# Shaping a nanobody against a Helicobacter flavodoxin-like protein

The surface covered by this nanobody was a helical stretch and its neighbouring loops on a flavodoxin-like fold domain-containing protein from Helicobacter. It mixed polar and charged side chains with hydrophobic ones and exposed backbone. All structures and effects on binding described here were computed, and none was measured in a laboratory.

Target sequence: MSILVVLAHPNLSTQSRVNKALKEALSSTSVEISDLYAQYPNFKIDIAGEQDKLIKAKSLVFQFPMFWYSCPALLKQYFDDVLTYGFVYGSKGKALADKTFALAISLGAREGDFQGKFSLESVLTPFRAISHFIGTKYAAPFLTYDTGNLSDTALQAQARGYQEWVKGLA

Starting nanobody: QVQLVESGGGLVRPGGSLRLSCAASGSIDDFELMGWYRQAPGKQRELVARILNSGFIGYADSVKGRFTISRDNAKNAVYLQMNSLKPEDTAVYYCNAFDSDKDRKNYWGQGTQVTVSS

Backbone model:
Amino acid sequence: MSILVVLAHPNLSTQSRVNKALKEALSSTSVEISDLYAQYPNFKIDIAGEQDKLIKAKSLVFQFPMFWYSCPALLKQYFDDVLTYGFVYGSKGKALADKTFALAISLGAREGDFQGKFSLESVLTPFRAISHFIGTKYAAPFLTYDTGNLSDTALQAQARGYQEWVKGLA
Amino acid sequence: QVQLVESGGGLVRPGGSLRLSCAASGSIDDFELMGWYRQAPGKQRELVARILNSGFIGYADSVKGRFTISRDNAKNAVYLQMNSLKPEDTAVYYCNAFDSDKDRKNYWGQGTQVTVSS
């Protein structure tokens, strides 16, 4: 089993009930977690080390809260710094080809909030474009809506579903 | 089943050089990745250098410009040339190989001690 979860939440222990529960649901599994804000609070990413984690995984999960229709800043920097020429693009840059690329996103918004002006699919297009460009297979995302209003019971069910969804990416 | 055996460690003064070798008991052609990790007392194991089948090479920032990784598939070996050594480079160095295809296994050597001290 070789699944890597790249987790990006700037204040996981103090400000994320949902992402913390999702991370904890994986603690009984063999899933490897790269917690970006815990490892790199100064935004100085160990690029070679993160590339090794990506290479050794068959499935890649990017777990984050949606911030301003996108991801937290350090995850954007991770994509900018880690996905380099010669590694994932360029004539020989095929290191992540055919791996699964999956998003696990928590949102304060309700699902219905994306039925009008902007579909969630369209908001997530930049991530799908990254996945396509680096030659990975884009999986259906795991979504946790309405995070501010989840009951403890609903959150635990979501966390169990997350564990099962991650295992299914293997 | 493949065994990795490191050699070339030892004691060296600051500014000196060492060359580490990692010999594999079988063909290394199928390994997607070969490289070197190190672990200093009280610290987590960290990547030092790695080389992919494609020829793509990565180095930790702390060793860039001082260390050079290379591989010789005919000899089933990977090398780490370490120049301008610093006391901070003191660690046990481990050879690592990763087979991406059949079993997706990490293979590790037993480690070789490098000590940089006056």

Residues are numbered sequentially along each chain, without an antibody numbering scheme. Each mutant was made from the running best, initially the starting nanobody, and compared with it.

## 1. F56P and R104Q

The paired substitutions F56P and R104Q were predicted to cause a large loss of binding. In CDR2, Phe56 had rested against target Gln51, Gly86 and Phe87, whereas proline reached only Gly86. In CDR3, glutamine kept Arg104's contact with target Lys58 but lost its hydrogen bonds to Ser2 and the backbone of Lys56 and Ala57. Either change could have been responsible, and neither was kept.

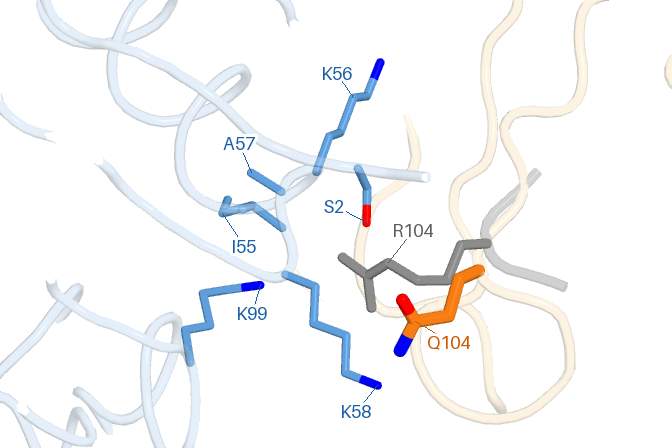
R104Q is shown near target Ser2, Lys56, Ala57 and Lys58, with the old side chain gray, the new one orange and target residues blue. Here and below, any dashes link polar atoms that lie close in one sampled model; a bond that most other predictions lack is treated as absent in the text.

## 2. F98L

When F98L was applied, predicted binding stayed about the same. Phe98 in CDR3 had touched target Lys56, and leucine touched both Ile55 and Lys56. Nearby, binder Arg104 traded two backbone hydrogen bonds for one, and Asn106 lost its bond to target Lys56. Gains and losses may have cancelled, and Phe98 stayed.

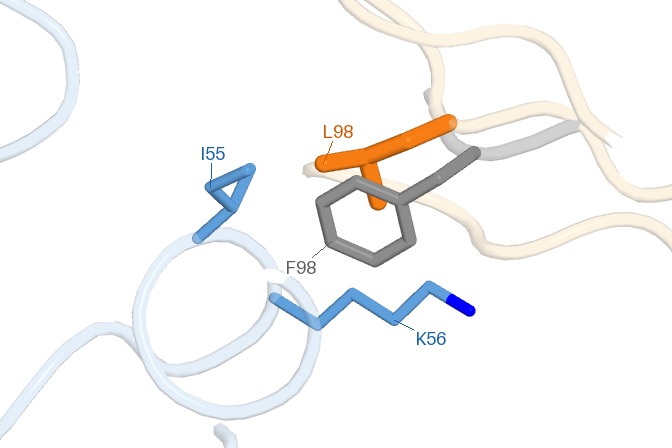
F98L is shown beside target Ile55 and Lys56.

## 3. R50Q

The binder with R50Q roughly matched the running best in predicted affinity. Arg50 in CDR2 had formed a salt bridge with target Asp52 and hydrogen bonds to Gln51 and the Ala48 backbone. Glutamine retained only the backbone bond, suggesting that the other links brought little net benefit here, perhaps because water competes well for polar groups. Arg50 was retained.

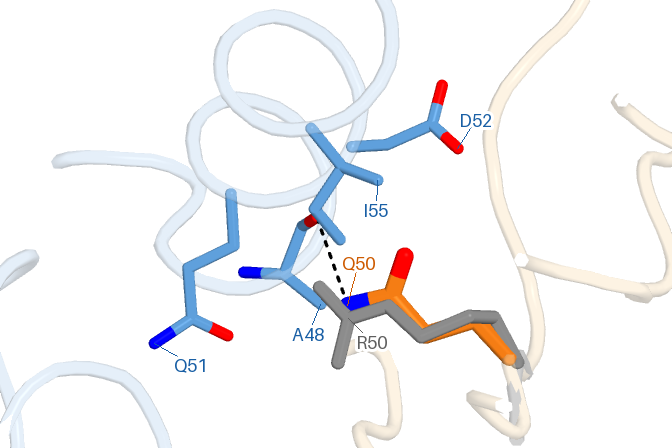
R50Q is shown with target Ala48, Gln51 and Asp52.

## 4. E32D

The sequence containing E32D was expected to bind about as tightly as before. Glu32 in CDR1 had leaned on target Ile55, while the shorter aspartate made no lasting contact. An acidic side chain probably gained little from that hydrophobic neighbour anyway. The running best was unchanged.

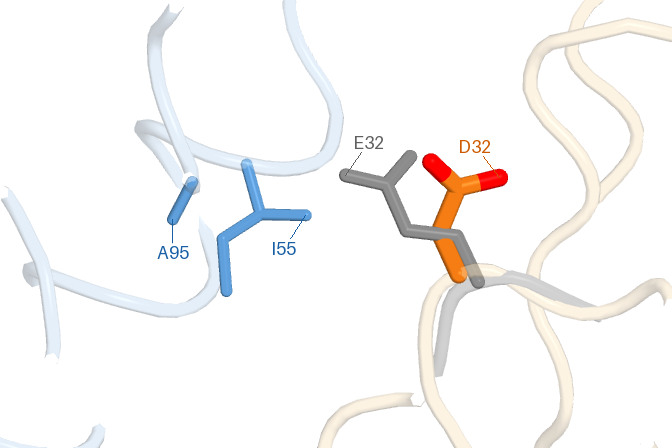
E32D is shown near target Ile55 and Ala95.

## 5. R104F

Relative to the running best, R104F made the predicted interaction stronger. Arginine had supplied hydrogen bonds, but it also held a positive charge near target Lys99. Phenylalanine instead lay against target Ser2, Lys56, Ala57 and Lys58, and binder Phe98 gained a contact with Ile55.

Lysine has a long hydrocarbon stem, so a lysine-rich patch can accommodate an aromatic ring. Better packing and relief of charge repulsion plausibly both helped. This mutant became the running best.

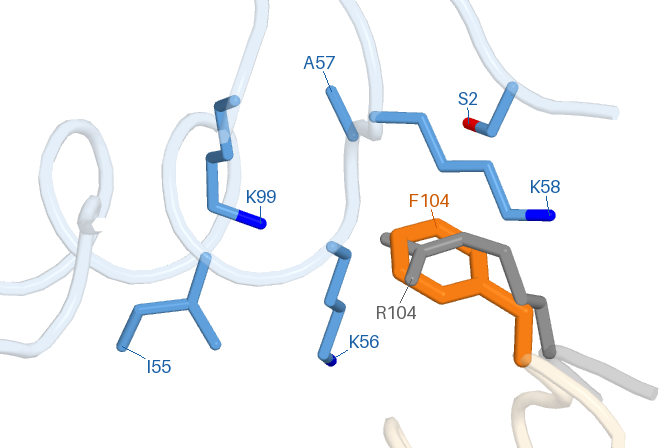
R104F is shown among target Ser2, Lys56, Ala57, Lys58 and Lys99.

## 6. F98L with Phe104 present

On the new background, F98L was a large predicted regression. Phe98 now spanned target Ile55 and Lys56, but leucine reached only Lys56. Binder Asn106 also stopped packing against that lysine, and a new hydrogen bond from the binder's Lys102 backbone to target Lys58 did not compensate.

The same substitution had been neutral alongside Arg104, so the value of this ring appeared to depend on its neighbours. Phe98 was kept.

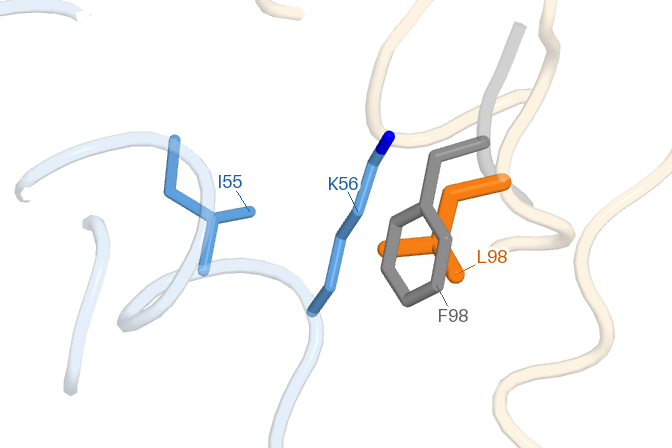
F98L is shown against target Ile55 and Lys56.

## 7. S54Y and N106D

Together, S54Y and N106D gave a predicted gain. Ser54 in CDR2 had only grazed target Lys92, whereas tyrosine lay against it and formed a hydrogen bond to the Gly86 backbone. In CDR3, aspartate turned Asn106's hydrogen bond with target Lys56 into a salt bridge. Both changes made chemical sense, one adding reach and the other a complementary charge, but their shares could not be separated. Both entered the running best.

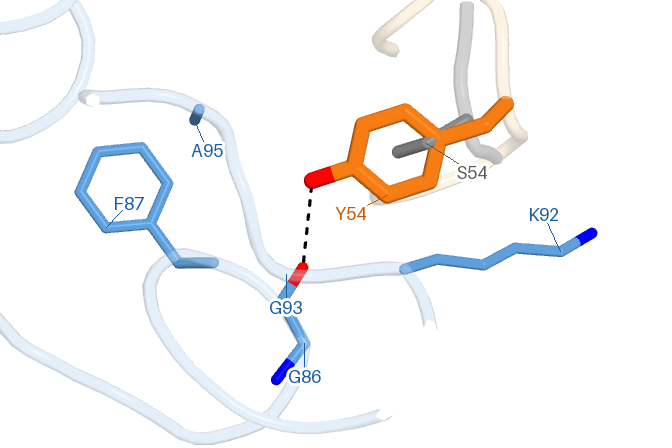
S54Y is shown beside target Gly86 and Lys92.

## 8. L33F

With L33F applied, the modelled binding weakened. Leu33 in CDR1 had nestled against target Asp52, Ile55 and Lys56 on the helix. Phenylalanine, although larger, lost the Ile55 contact. Its flat ring may have fitted this spot less well than branched leucine, which was retained.

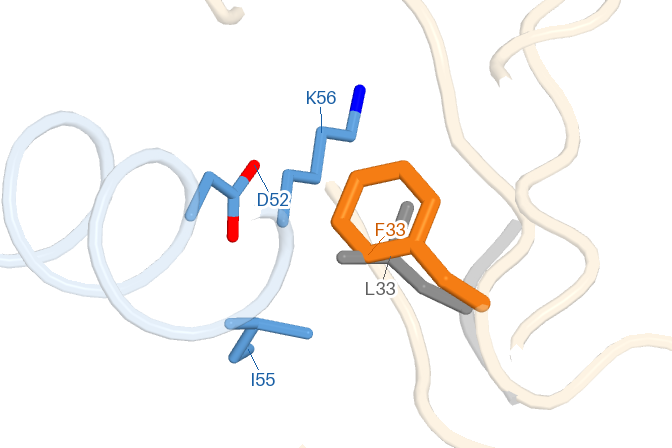
L33F is shown with target Asp52, Ile55 and Lys56.

## 9. L33P

The binder with L33P was predicted to underperform the running best. Proline kept leucine's contacts with target Ile55 and Lys56 but missed Asp52. Binder Arg50 also lost its packing against target Asp52, and Phe98 lost touch with Ile55. With both a larger and a more compact residue faring worse, leucine's shape seemed to matter, and it stayed.

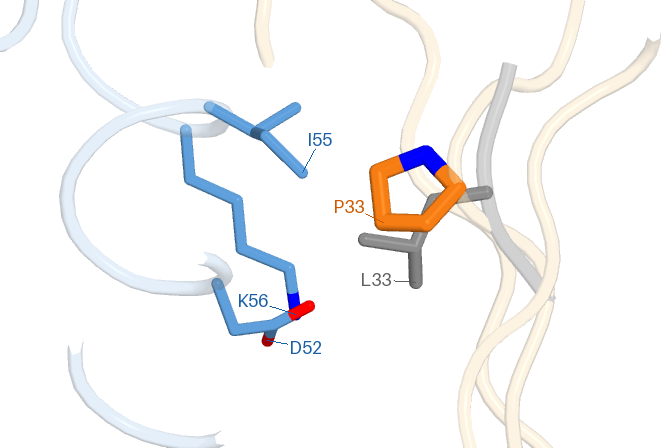
L33P is shown with target Asp52, Ile55 and Lys56.

## 10. R50K

The sequence containing R50K was expected to bind more loosely. Lysine preserved arginine's salt bridge with target Asp52 and its hydrogen bonds to Ala48 and Gln51. Its packing shifted away from Ala48 towards Gln51 and Ile55. These contacts did not explain the loss, especially as glutamine had been tolerated in the starting design. Arg50 remained.

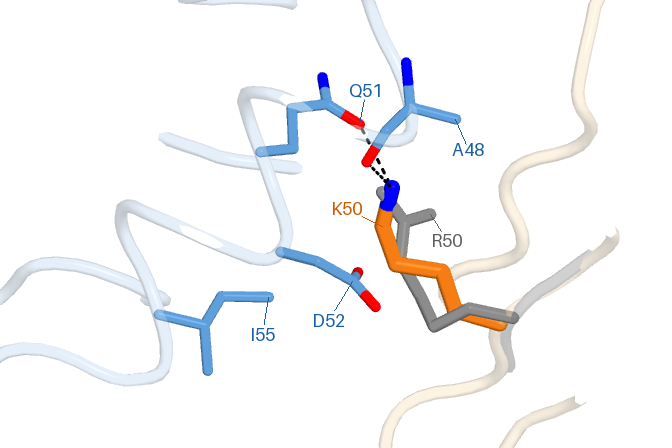
R50K is shown among target Ala48, Gln51, Asp52 and Ile55.

## 11. Y54E

Relative to the running best, Y54E made the predicted interaction much weaker. Glutamate gave up tyrosine's hydrogen bond to the target Gly86 backbone and only brushed Lys92, forming no salt bridge despite its opposite charge. Binder Leu33 also lost contact with target Lys56. Tyrosine's ring and hydroxyl apparently suited this loop far better than a negative charge, and Tyr54 was kept.

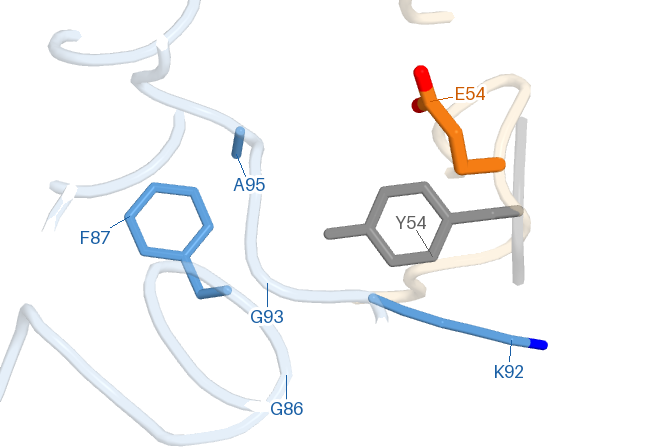
Y54E is shown near target Gly86 and Lys92.

## 12. F56I and F98I

The combination of F56I and F98I was a large predicted step back. Phe56 had covered target Gln51, Gly86 and Phe87, while Phe98 had covered Ile55 and Lys56. The mutant could not be placed reliably on the target, so its contacts were unknown. Isoleucine may have lacked the reach of the rings, though neither substitution could be blamed alone. Both were discarded.

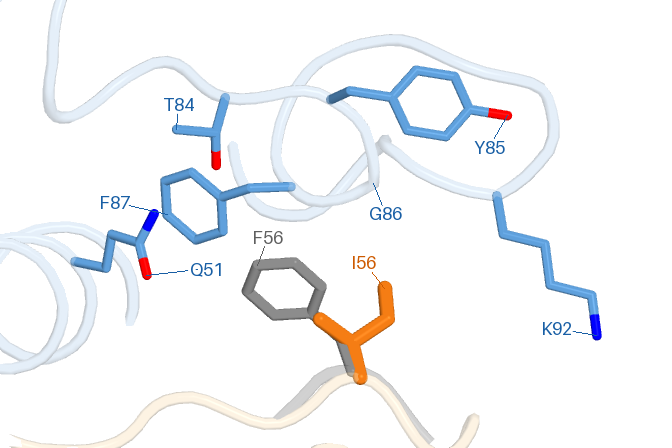
F56I is shown near target Gln51, Gly86 and Phe87, with the mutant laid onto the earlier design's pose.

## 13. G58V

For G58V, the computed verdict was a large loss. Gly58 in CDR2 had sat at the edge of contact with target Ala48, and the valine mutant yielded no trustworthy binding arrangement. A branched side chain might have crowded the interface or strained the binder's backbone, but there were no contacts to settle this. Glycine stayed.

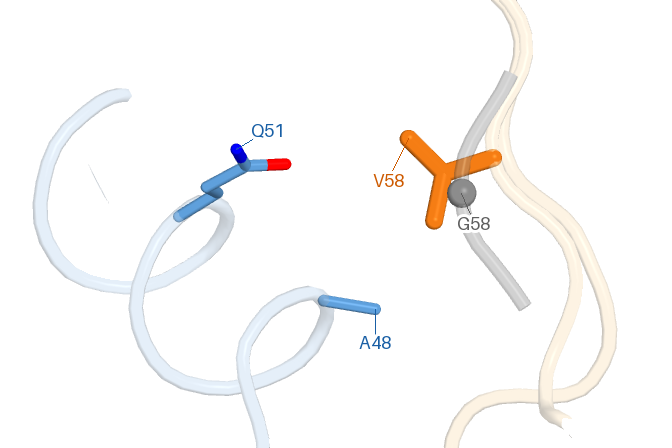
G58V is shown near target Ala48 and Gln51.

## 14. E32F

When E32F was applied, predicted binding strengthened. In the running best, Glu32 had only skimmed target Ile55 and Ala95, whereas phenylalanine settled against both. A ring could cover these nonpolar side chains without the cost of stripping water from a charge, which probably explained why it helped where aspartate had not. This mutant became the running best.

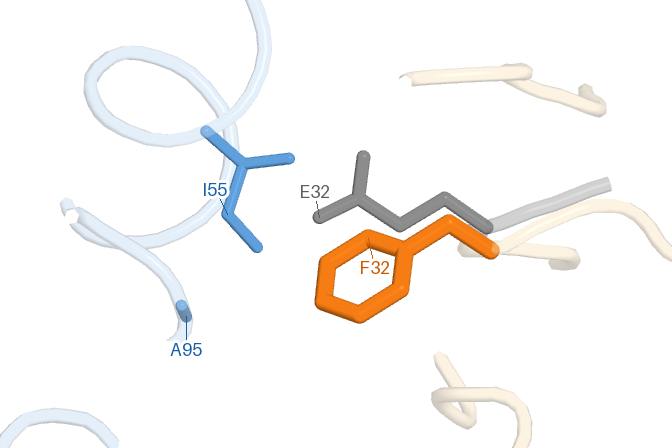
E32F is shown against target Ile55 and Ala95.

## 15. F32N and D106G

The binder with F32N and D106G fell far short of the running best in predicted affinity. Neither new residue held on to the target, so Phe32's cover of target Ile55 and Ala95 vanished along with Asp106's salt bridge to Lys56. Binder Phe56 also lost contact with target Gln51, and Phe98 with Ile55. The cost could not be divided between the substitutions, and neither was kept.

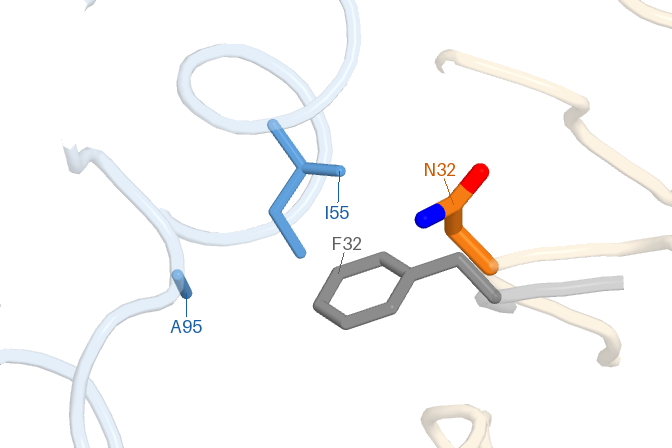
F32N is shown near target Ile55 and Ala95.

## The resulting design

The best design overall was mutant 14, carrying E32F, S54Y, R104F and N106D. It was predicted to bind far better than the starting nanobody, with a confidently modelled interface.

Final nanobody: QVQLVESGGGLVRPGGSLRLSCAASGSIDDFFLMGWYRQAPGKQRELVARILNYGFIGYADSVKGRFTISRDNAKNAVYLQMNSLKPEDTAVYYCNAFDSDKDFKDYWGQGTQVTVSS

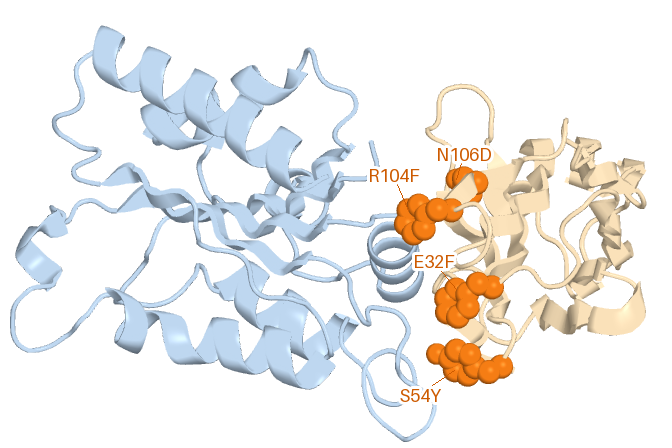
The whole final complex is shown with the target pale blue, the binder pale orange and side chains that differ from the start as orange spheres.

## What this target wanted from a binder

The predictions favored hydrophobic cover around target Ile55 and Lys56, supplied by binder Phe32, Leu33, Leu52 and Phe98. On the flanking loops they favored aromatic side chains: Phe104 among target Ser2, Ala57 and Lys58, and Tyr54 against Lys92 with a hydrogen bond to Gly86. Binder Phe56 beside target Phe87 fitted this pattern, although it was never changed alone.

Polar partners completed the modelled interface. Binder Asn96 and Asp106 engaged target Lys56, while Tyr37 and Arg50 engaged Asp52, next to the framework residue Leu47. Their individual worth was less certain, since Asp106 was never isolated, Arg50's salt bridge was dispensable in the starting design, and the others were never varied.

The predictions argued against phenylalanine or proline at binder position 33, lysine at 50, glutamate at 54, valine at 58, and leucine at 98 once Phe104 was present. Overall, they favored side chains shaped to lie against this surface, including its lysines, and a complementary charge alone was no guarantee of a gain.